# Designing a minibinder for a predicted acetyltransferase from Enterobacteriaceae

Target sequence: MCWSVRGEIIATGAYKPYDQQTAEIKRIWTKSTLRKQGLAGRVVRELERLALQAGYSRIYLTTGFRQPEAVRLYLSEGYDPQFSLEVDPETFSQPPHDGRLRFTKILALESLSKTA

Starting minibinder sequence: PNPLSPNGEFFPVLLASGRIYYAIGPADEEDEDFPYDYGNKMSIKQLIKFFERMLRKAKRRGQSPENIQIIERIIELLKQQ

The two are predicted to dock like this:
């Protein structure tokens, strides 16, 4: 059994307070050789569970305009884009934009009643 | 797990074994330490530097010995990769 596989760090993320009802998710990282194995989604869902347990009802997050994998991830996780999906992403690199694609998600008590 | 500090970030760190470490990192008001568009693309070396900075800040702010040990363990595991 290979020790590097069992003790290896493969994904991380963070949340911090944004406002009284909103936690901000940020700093999502997954090991590059393990992409497309759902690891980022696992971290996002863990962060959502922890934020909800801490009393937050909403998530806010951003990702870079050149991160189509992140956009697909957050859409698949039920996040609402605060930008048009029909606009060329490169538009968001130009003033007055700051290169950040913004998403929100409401964490309802009904989502806690659902089993995985 | 301690859900939140008003001035900190809560960090689940997932291992290949399925184990999760929960670290608390002191947050600065500026979010430049971990660029928003590098979450999936940071090298192990860059990630080590990030957690080493977190460790220094945690020690300066007097965070719990338990949190310090968790951050130290994360750095140790990353250095083995």
């Amino acid at each position: 059994m290979c020790w590097s596989v069992r003790g290896e760090i493969i994904a991380t993320g963070a949340y911090k307070p944004y406002d009284q009802q909103t936690a901000e998710i940020k700093r999502i990282w997954t090991k590059s050789t393990l992409r497309k194995q759902g690891l980022a989604g696992r971290v996002v869902r863990e962060l959502e569970r922890l934020a909800l347990q801490a009393g937050y009802s909403r998530i806010y997050l951003t990702t870079g305009f050149r991160q189509p994998e992140a956009v697909r991830l957050y859409l698949s996780e039920g996040y609402d884009p605060q930008f048009s999906l029909e606009v060329d992403p490169e538009t968001f690199s130009q003033p007055p934009h700051d290169g950040r694609l913004r998403f929100t998600k409401i964490l309802a008590l009904e989502s806690l009643s659902k089993t995985a | 797990p301690n859900p939140l500090s008003p001035n900190g970030e809560f960090f689940p760190v997932l291992l290949a074994s399925g184990r999760i470490y929960y670290a608390i990192g002191p947050a600065d008001e500026e979010d430049e330490d971990f660029p928003y568009d590098y979450g999936n693309k940071m090298s192990i070396k860059q990630l080590i530097k990030f957690f080493e900075r977190m460790l220094r800040k945690a020690k300066r702010r007097g965070q719990s010995p338990e949190n310090i040990q968790i951050i130290e363990r994360i750095i140790e595991l990353l250095k083995q990769q």

All structures and effects on binding described here were predicted by computation, and none was measured.

## Step 1: Phe11Leu

The binder change Phe11Leu was disfavored by the calculation relative to the parent sequence, the best design so far. Phe11, in the binder's first strand, had rested against target Gly13, Ala14 and Arg27, whereas leucine reached only Ala14. A flat ring probably covered this patch better than a shorter, branched side chain. Binder Tyr38 gained contacts elsewhere, but the change was still discarded.

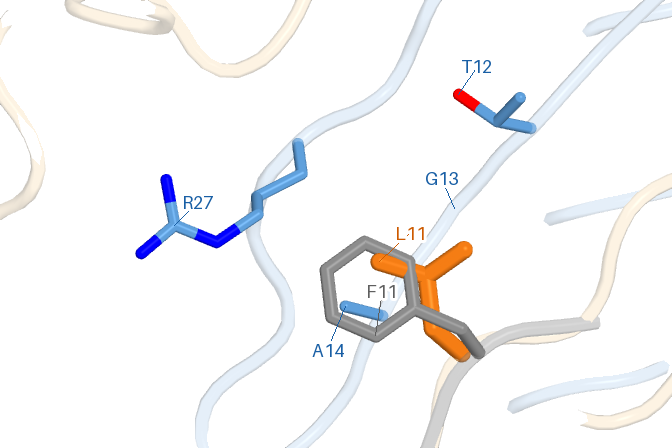
Phe11Leu beside target Gly13, Ala14 and Arg27, with the old side chain gray, the new one orange and target residues blue. Here and below, any dashes link polar atoms that lie close in one sampled model; the description keeps to bonds found in a majority of the models.

## Step 2: Phe11Ser and Gln81Leu

Together, Phe11Ser and Gln81Leu were strongly disfavored, and the binder could no longer be placed reliably. Serine removed the ring that had covered target Gly13, Ala14 and Arg27. Leucine replaced the binder's terminal glutamine, which had touched target Glu8 and hydrogen-bonded to the backbone of Ile9. Either loss could have mattered, and neither change was kept.

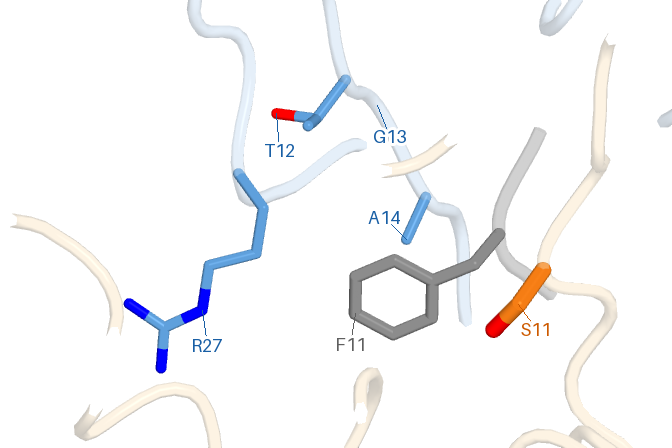
Phe11Ser with target Thr12, Gly13, Ala14 and Arg27.

## Step 3: Leu15Tyr

The calculation weighed heavily against Leu15Tyr and found no dependable binding arrangement. In the parent sequence, Leu15 lay at the end of the first strand against target Gly7 and Ile9. A longer, rigid ring with a polar hydroxyl may have fitted poorly so close to that target loop. Leucine was retained.

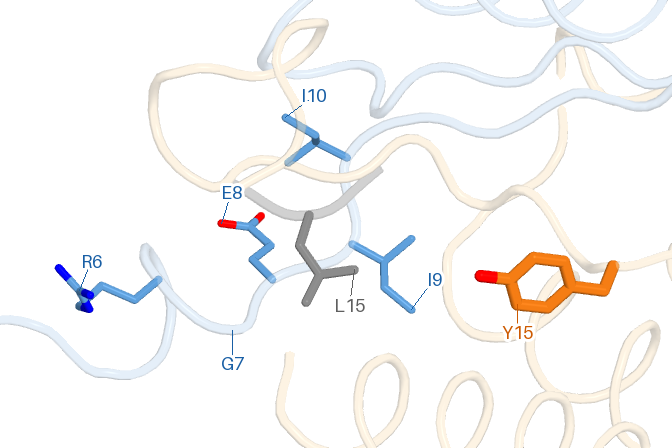
Leu15Tyr laid onto the parent's pose, near target Gly7, Glu8 and Ile9.

## Step 4: Leu4Met and Leu14Thr

Leu4Met with Leu14Thr was neither favored nor disfavored, so the parent sequence stood. Binder Leu4, in a loop, had only grazed target Tyr15 and Ala54, and methionine made no lasting contact. In the first strand, Thr14 preserved the backbone hydrogen bonds and side-chain contacts with target Ile10 and Ala11, but no longer reached Arg42. Threonine suits β-strands, which may explain why the pairing survived.

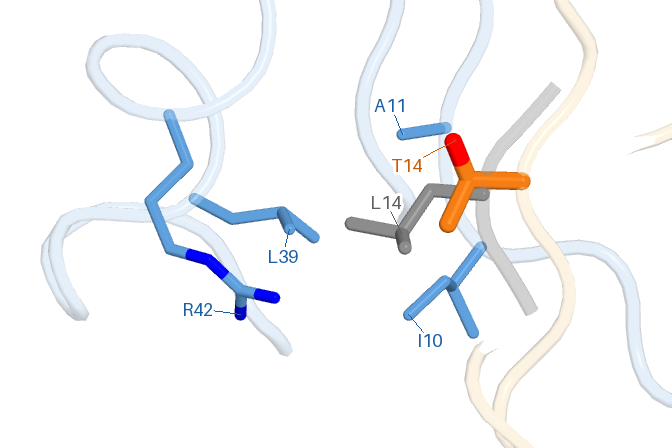
Leu14Thr with target Ile10, Ala11, Leu39 and Arg42.

## Step 5: Ala16Trp

Ala16Trp was disfavored by a wide margin, leaving the binder's position uncertain. Ala16, in the loop just beyond the first strand, had nestled against target Arg6 and Ile10 while its backbone hydrogen-bonded to that of Glu8. Such a close approach probably left too little room for an indole ring, and the change was dropped.

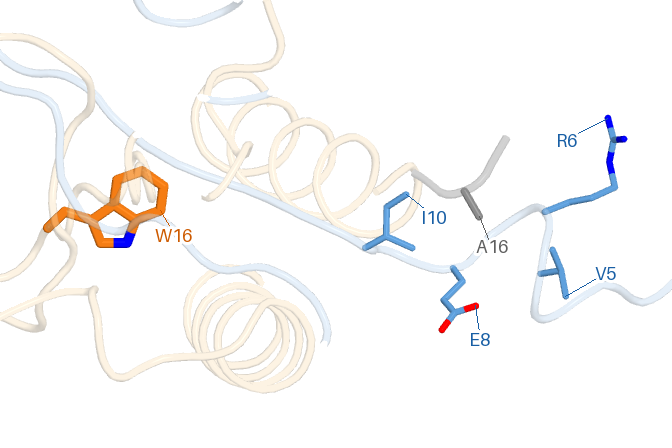
Ala16Trp laid onto the parent's pose, among target Val5, Arg6, Glu8 and Ile10.

## Step 6: Asp31Glu and Gly39Ala

The pair Asp31Glu and Gly39Ala was strongly disfavored, yielded no credible complex and was set aside. Binder Asp31, in the first helix, had only brushed target Arg27, and Gly39, in a loop, had skimmed target Ile28, Trp29 and Thr30. These faint contacts did not explain the result. Glycine can adopt backbone angles that alanine resists, so the loop may have been strained, but the two effects were not separated.

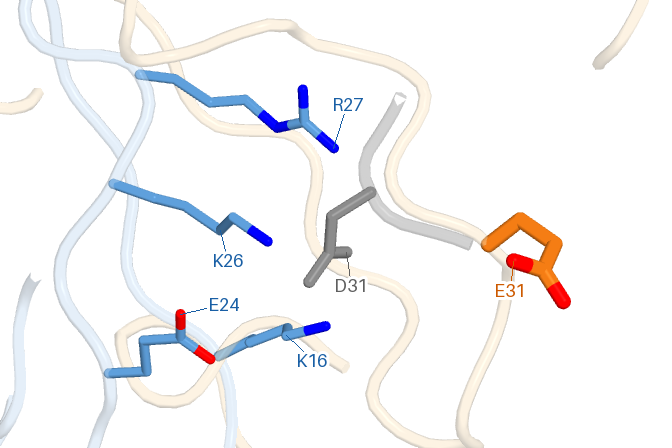
Asp31Glu laid onto the parent's pose, near target Lys16, Glu24, Lys26 and Arg27.

## Step 7: Ile20Gln and Gln80Trp

Combining Ile20Gln with Gln80Trp produced a design that the calculation greatly disfavored and could not position with confidence. Ile20, in the binder's second strand, had leaned on target Glu46, while Gln80, in the third helix, had no persistent target contact. Losing a hydrophobic, strand-favoring residue could have unsettled the binder's sheet, although the bulky tryptophan could also have been responsible. Both changes were abandoned.

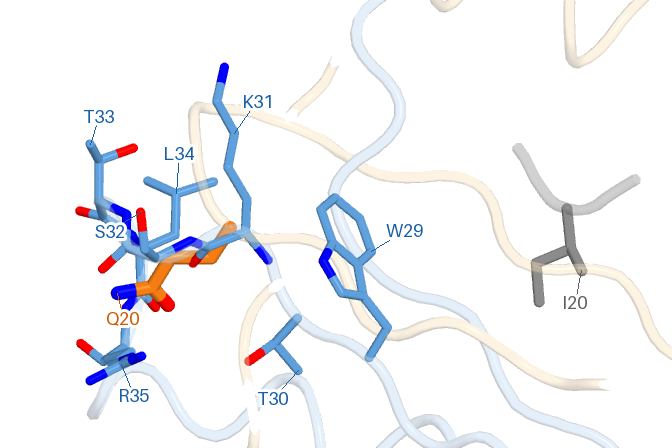
Ile20Gln laid onto the parent's pose, with target residues Trp29 through Arg35.

## Step 8: Glu9Asp

Glu9Asp was sharply disfavored. From the binder's first strand, Glu9 had lain against target Lys16 and Arg27 and formed a salt bridge with the arginine. Aspartate still touched Lys16 but lost Arg27 entirely. The charge was unchanged, so the likely problem was reach, since aspartate is one methylene shorter. Its lower preference for β-strands may have added to the cost. Glutamate stayed.

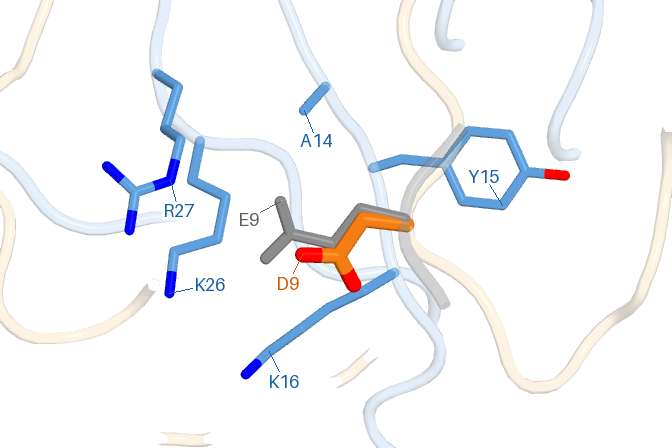
Glu9Asp with target Tyr15, Lys16, Lys26 and Arg27.

## Step 9: Ile44Thr

The calculation was essentially indifferent to Ile44Thr, and it was not adopted. Ile44, in the binder's second helix, had touched target Trp29, a contact that the smaller, more polar threonine did not maintain. Binder Val13 also lost contact with target Thr12. Ile44 thus appeared dispensable, perhaps because binder Met42 and Leu47 also engaged Trp29.

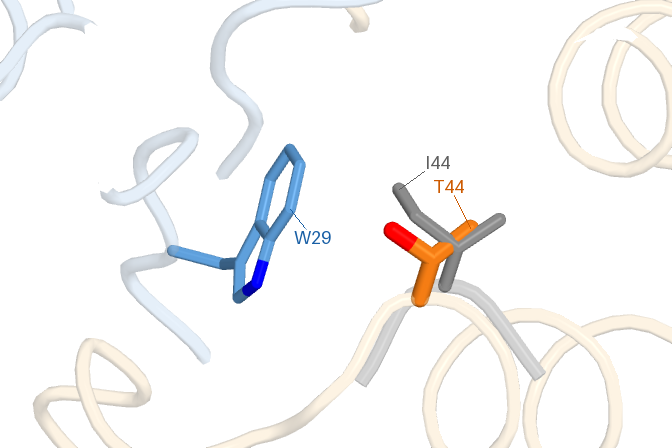
Ile44Thr beside target Trp29.

## Step 10: Asp31Glu and Tyr36Gly

Asp31Glu paired with Tyr36Gly came out about level with the parent sequence, which was kept. The longer Glu31 formed salt bridges with target Lys16 and Arg27. In the binder loop, Tyr36 had made only glancing contact with target Arg100, and glycine merely skimmed Ile28. Binder Tyr38 gained target Ala40 and Leu73, while binder Ala16 and Ser17 lost interactions with target Arg6, so gains and losses may have canceled. Because Glu31 was tolerated here, Gly39Ala became the likelier cause of the result in step 6.

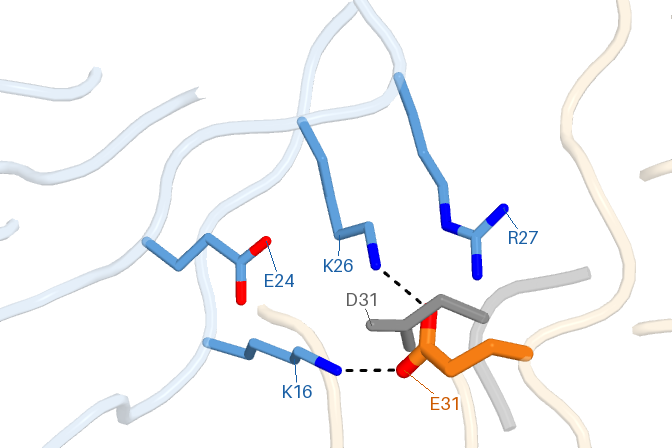
Asp31Glu with target Lys16, Glu24, Lys26 and Arg27.

## Step 11: Leu14Ala and Tyr36Ile

Leu14Ala together with Tyr36Ile was heavily disfavored and was not carried forward. The binder shifted on the target, and position 14 lost its backbone pairing with target Ile10 and Ala11 and its contact with Arg42. Ile36 reached target Arg27 and Trp29, but binder Glu9 lost its salt bridge. Alanine may have supported the strand less well than leucine or threonine, though isoleucine could also have driven the shift.

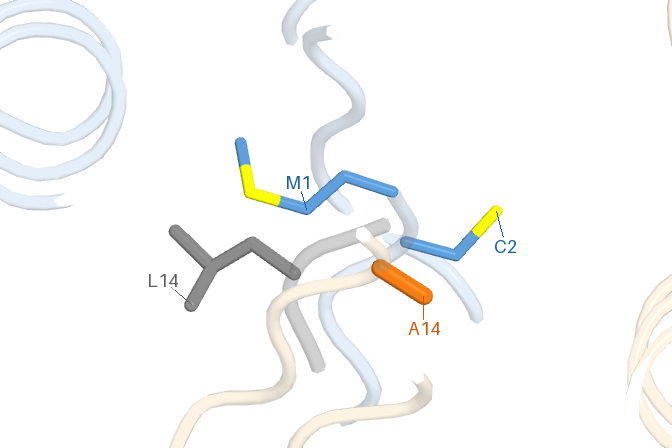
Leu14Ala, with the old binder laid onto the new pose and target Met1 and Cys2 drawn.

## Step 12: Asp37Tyr and Phe51His

With Asp37Tyr and Phe51His, the design was far less favored than the parent sequence, and no trustworthy pose emerged. Binder Asp37, in a loop, had lightly touched target Gln67, and Phe51, in the second helix, had no regular contact with the target. Lost contacts therefore offered little explanation. Tyrosine might have crowded the loop, or histidine might have disturbed the binder's own hydrophobic packing. Neither was kept.

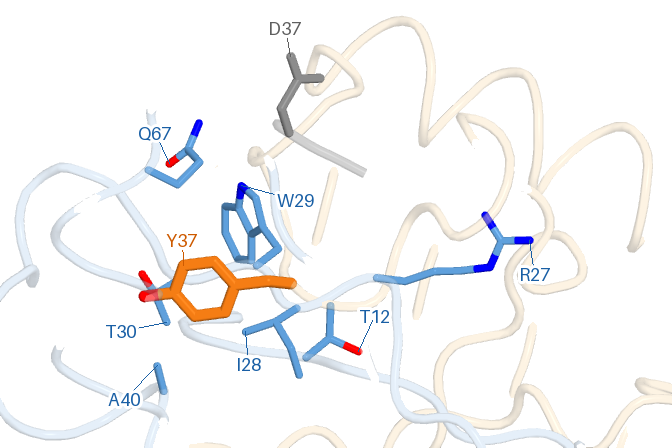
Asp37Tyr laid onto the parent's pose, with target Arg27, Ile28, Trp29 and Gln67.

## Step 13: Leu4Phe and Phe11Leu

The calculation disfavored Leu4Phe combined with Phe11Leu, and the parent sequence remained in place. Phe4 reached target Leu50, where Leu4 had only skirted Tyr15 and Ala54. Leu11, however, lost target Gly13 and Arg27 and scarcely met Ala14. Binder Asp37 gained a hydrogen bond to target Thr63, while interactions with target Arg6 were lost. As in step 1, new contacts elsewhere apparently could not replace the ring at position 11.

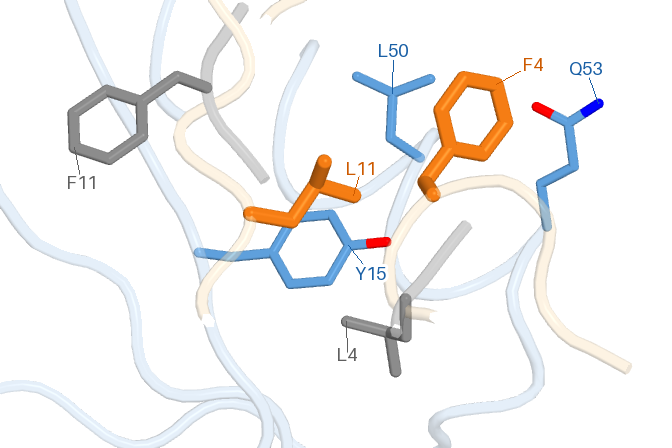
Phe11Leu and Leu4Phe, with the old binder laid onto the new pose, near target Tyr15, Leu50 and Gln53.

## Step 14: Ala16Gln

Ala16Gln was disfavored and discarded. Glutamine kept the backbone hydrogen bond to target Glu8 but lost alanine's contacts with Arg6 and Ile10. The neighboring binder Ser17 also lost its hydrogen bonds and contact with Arg6. Taken with the greater penalty for tryptophan, this suggested that a small side chain at position 16 let the two loops lie close together.

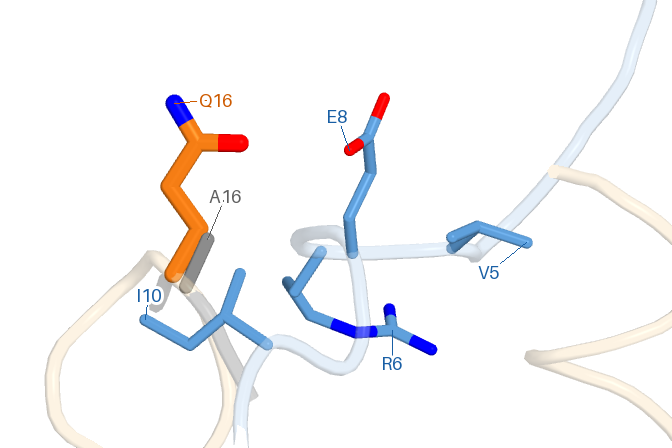
Ala16Gln with target Val5, Arg6, Glu8 and Ile10.

## Step 15: Leu15Phe

Leu15Phe was disfavored by the calculation, so leucine stayed. The ring kept the contacts with target Gly7 and Ile9 and added Val5 and Arg6. However, binder Ser17 lost its backbone hydrogen bond to target Arg6, Ala16 lost contact with that arginine, and Val13 lost target Thr12. Both aromatic residues tried here probably disturbed the neighboring fit, with tyrosine's hydroxyl perhaps adding a further cost. Touching more of the target did not ensure a better design.

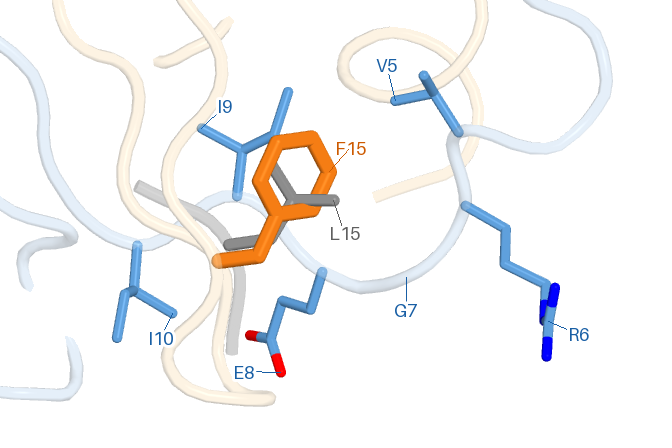
Leu15Phe with target Val5, Arg6, Gly7 and Ile9.

## Step 16: Tyr36Phe

Tyr36Phe was favored by the calculation, and this design became the parent sequence. Whereas tyrosine had hardly touched target Arg100, phenylalanine settled against Arg27 and Trp29. Binder Tyr38 gained a backbone hydrogen bond to target Ile28 and contacts with Ile28 and Ala40, although binder Phe34 lost target Arg27.

Removing the hydroxyl probably made the ring easier to bury, letting the loop sit closer to the target. Glycine had not reached Arg27 or Trp29. Isoleucine had, but only in a shifted complex that also carried Leu14Ala, so its own merit remained unclear.

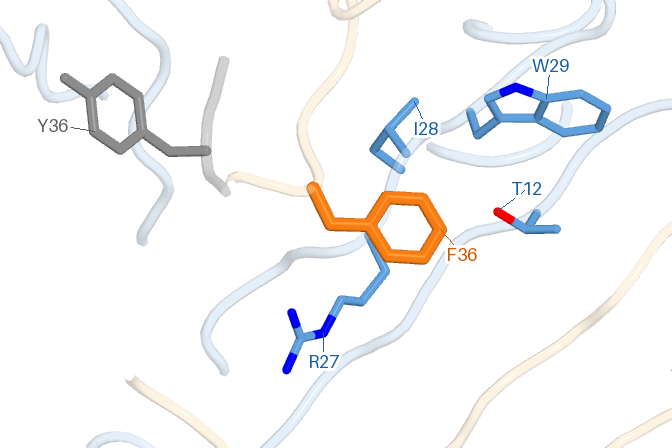
Tyr36Phe, with the old binder laid onto the new pose, beside target Arg27, Ile28 and Trp29.

## Step 17: Pro35Asp

Pro35Asp left the prediction about where it was and was not retained. Pro35, in the same binder loop, had no stable target contact. Aspartate came near target Lys26, Arg27 and Arg100 but touched them only lightly, without a salt bridge. Binder Phe34 gained a backbone hydrogen bond to target Arg27, and binder Leu4 met target Gln53 and Ala54, with no clear benefit. A negative charge near basic residues was apparently not enough by itself.

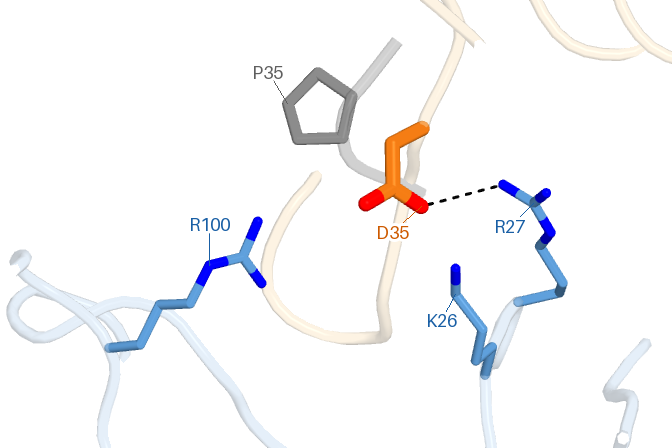
Pro35Asp with target Lys26, Arg27 and Arg100.

## Step 18: Gly8Gln and Phe10Leu

Gly8Gln and Phe10Leu, both in the first strand, were jointly favored and were carried forward with Phe36. Like glycine, Gln8 only brushed target Tyr15, Lys16 and Pro17. Leu10 preserved the backbone hydrogen bond to target Tyr15 and the contacts with Tyr15 and Leu50.

The differences lay nearby. Binder Pro12 exchanged its backbone hydrogen bond with target Gly13 for one to Thr12 and gained contacts with Glu46 and Leu50, while binder Phe11 lost target Thr12 and Gly13. The smaller leucine may have let the strand settle against the target helix, or glutamine may have steadied the strand. Neither change was tested alone.

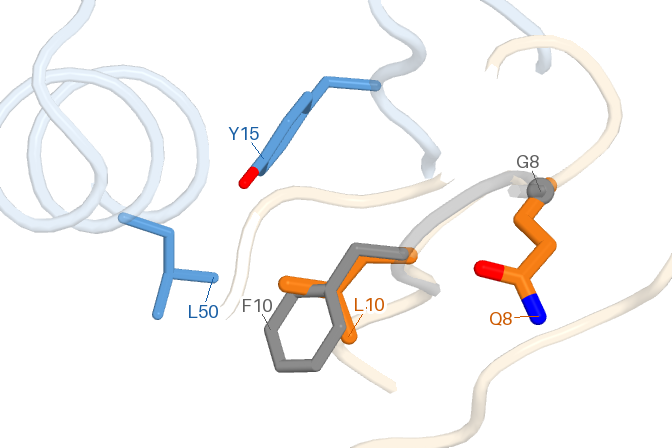
Phe10Leu and Gly8Gln, with target Tyr15 and Leu50.

## The final design and what the target wants

The best design carried Gly8Gln, Phe10Leu and Tyr36Phe. It was strongly favored over the starting design, and its interface was predicted with confidence.

Final sequence: PNPLSPNQELFPVLLASGRIYYAIGPADEEDEDFPFDYGNKMSIKQLIKFFERMLRKAKRRGQSPENIQIIERIIELLKQQ

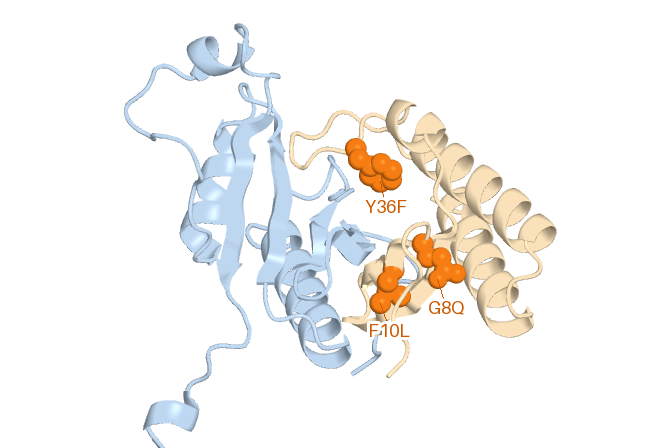
The final complex, with the target pale blue, the binder pale orange and side chains that differ from the start as orange spheres.

The predictions favored a binder strand, continuing into a loop, that paired backbone to backbone with the target between Arg6 and Tyr15. Along it, they preferred glutamate at binder position 9, long enough to reach target Arg27, and an aromatic ring at 11, over target Ala14 and Arg27. Leucine at 10, accompanied by glutamine at 8, suited target Tyr15 and Leu50. Position 14 accepted leucine or threonine, position 15 did best with leucine, and position 16 with a small alanine.

A second patch centered on target Arg27, Ile28 and Trp29. There the calculation favored phenylalanine at binder position 36, and in the final model binder Asp37 hydrogen-bonded to target Ile28 and Thr63 while Tyr38 lay against target Ile28, Ala40 and Leu73. Binder Leu77, Leu78 and Ile74 provided hydrophobic cover for target Ile9, though they were never varied.

The predictions argued against shortening Glu9, removing the ring at 11, placing aromatic residues at 15 or enlarging Ala16. Replacing Gly39, Ile20 or Asp37, or trimming Leu14 to alanine, also looked risky, but those changes were seen only in pairs. Extra contacts and charges brought no predicted benefit when they came at the expense of the hydrogen bonds along the paired strand and its adjoining loop.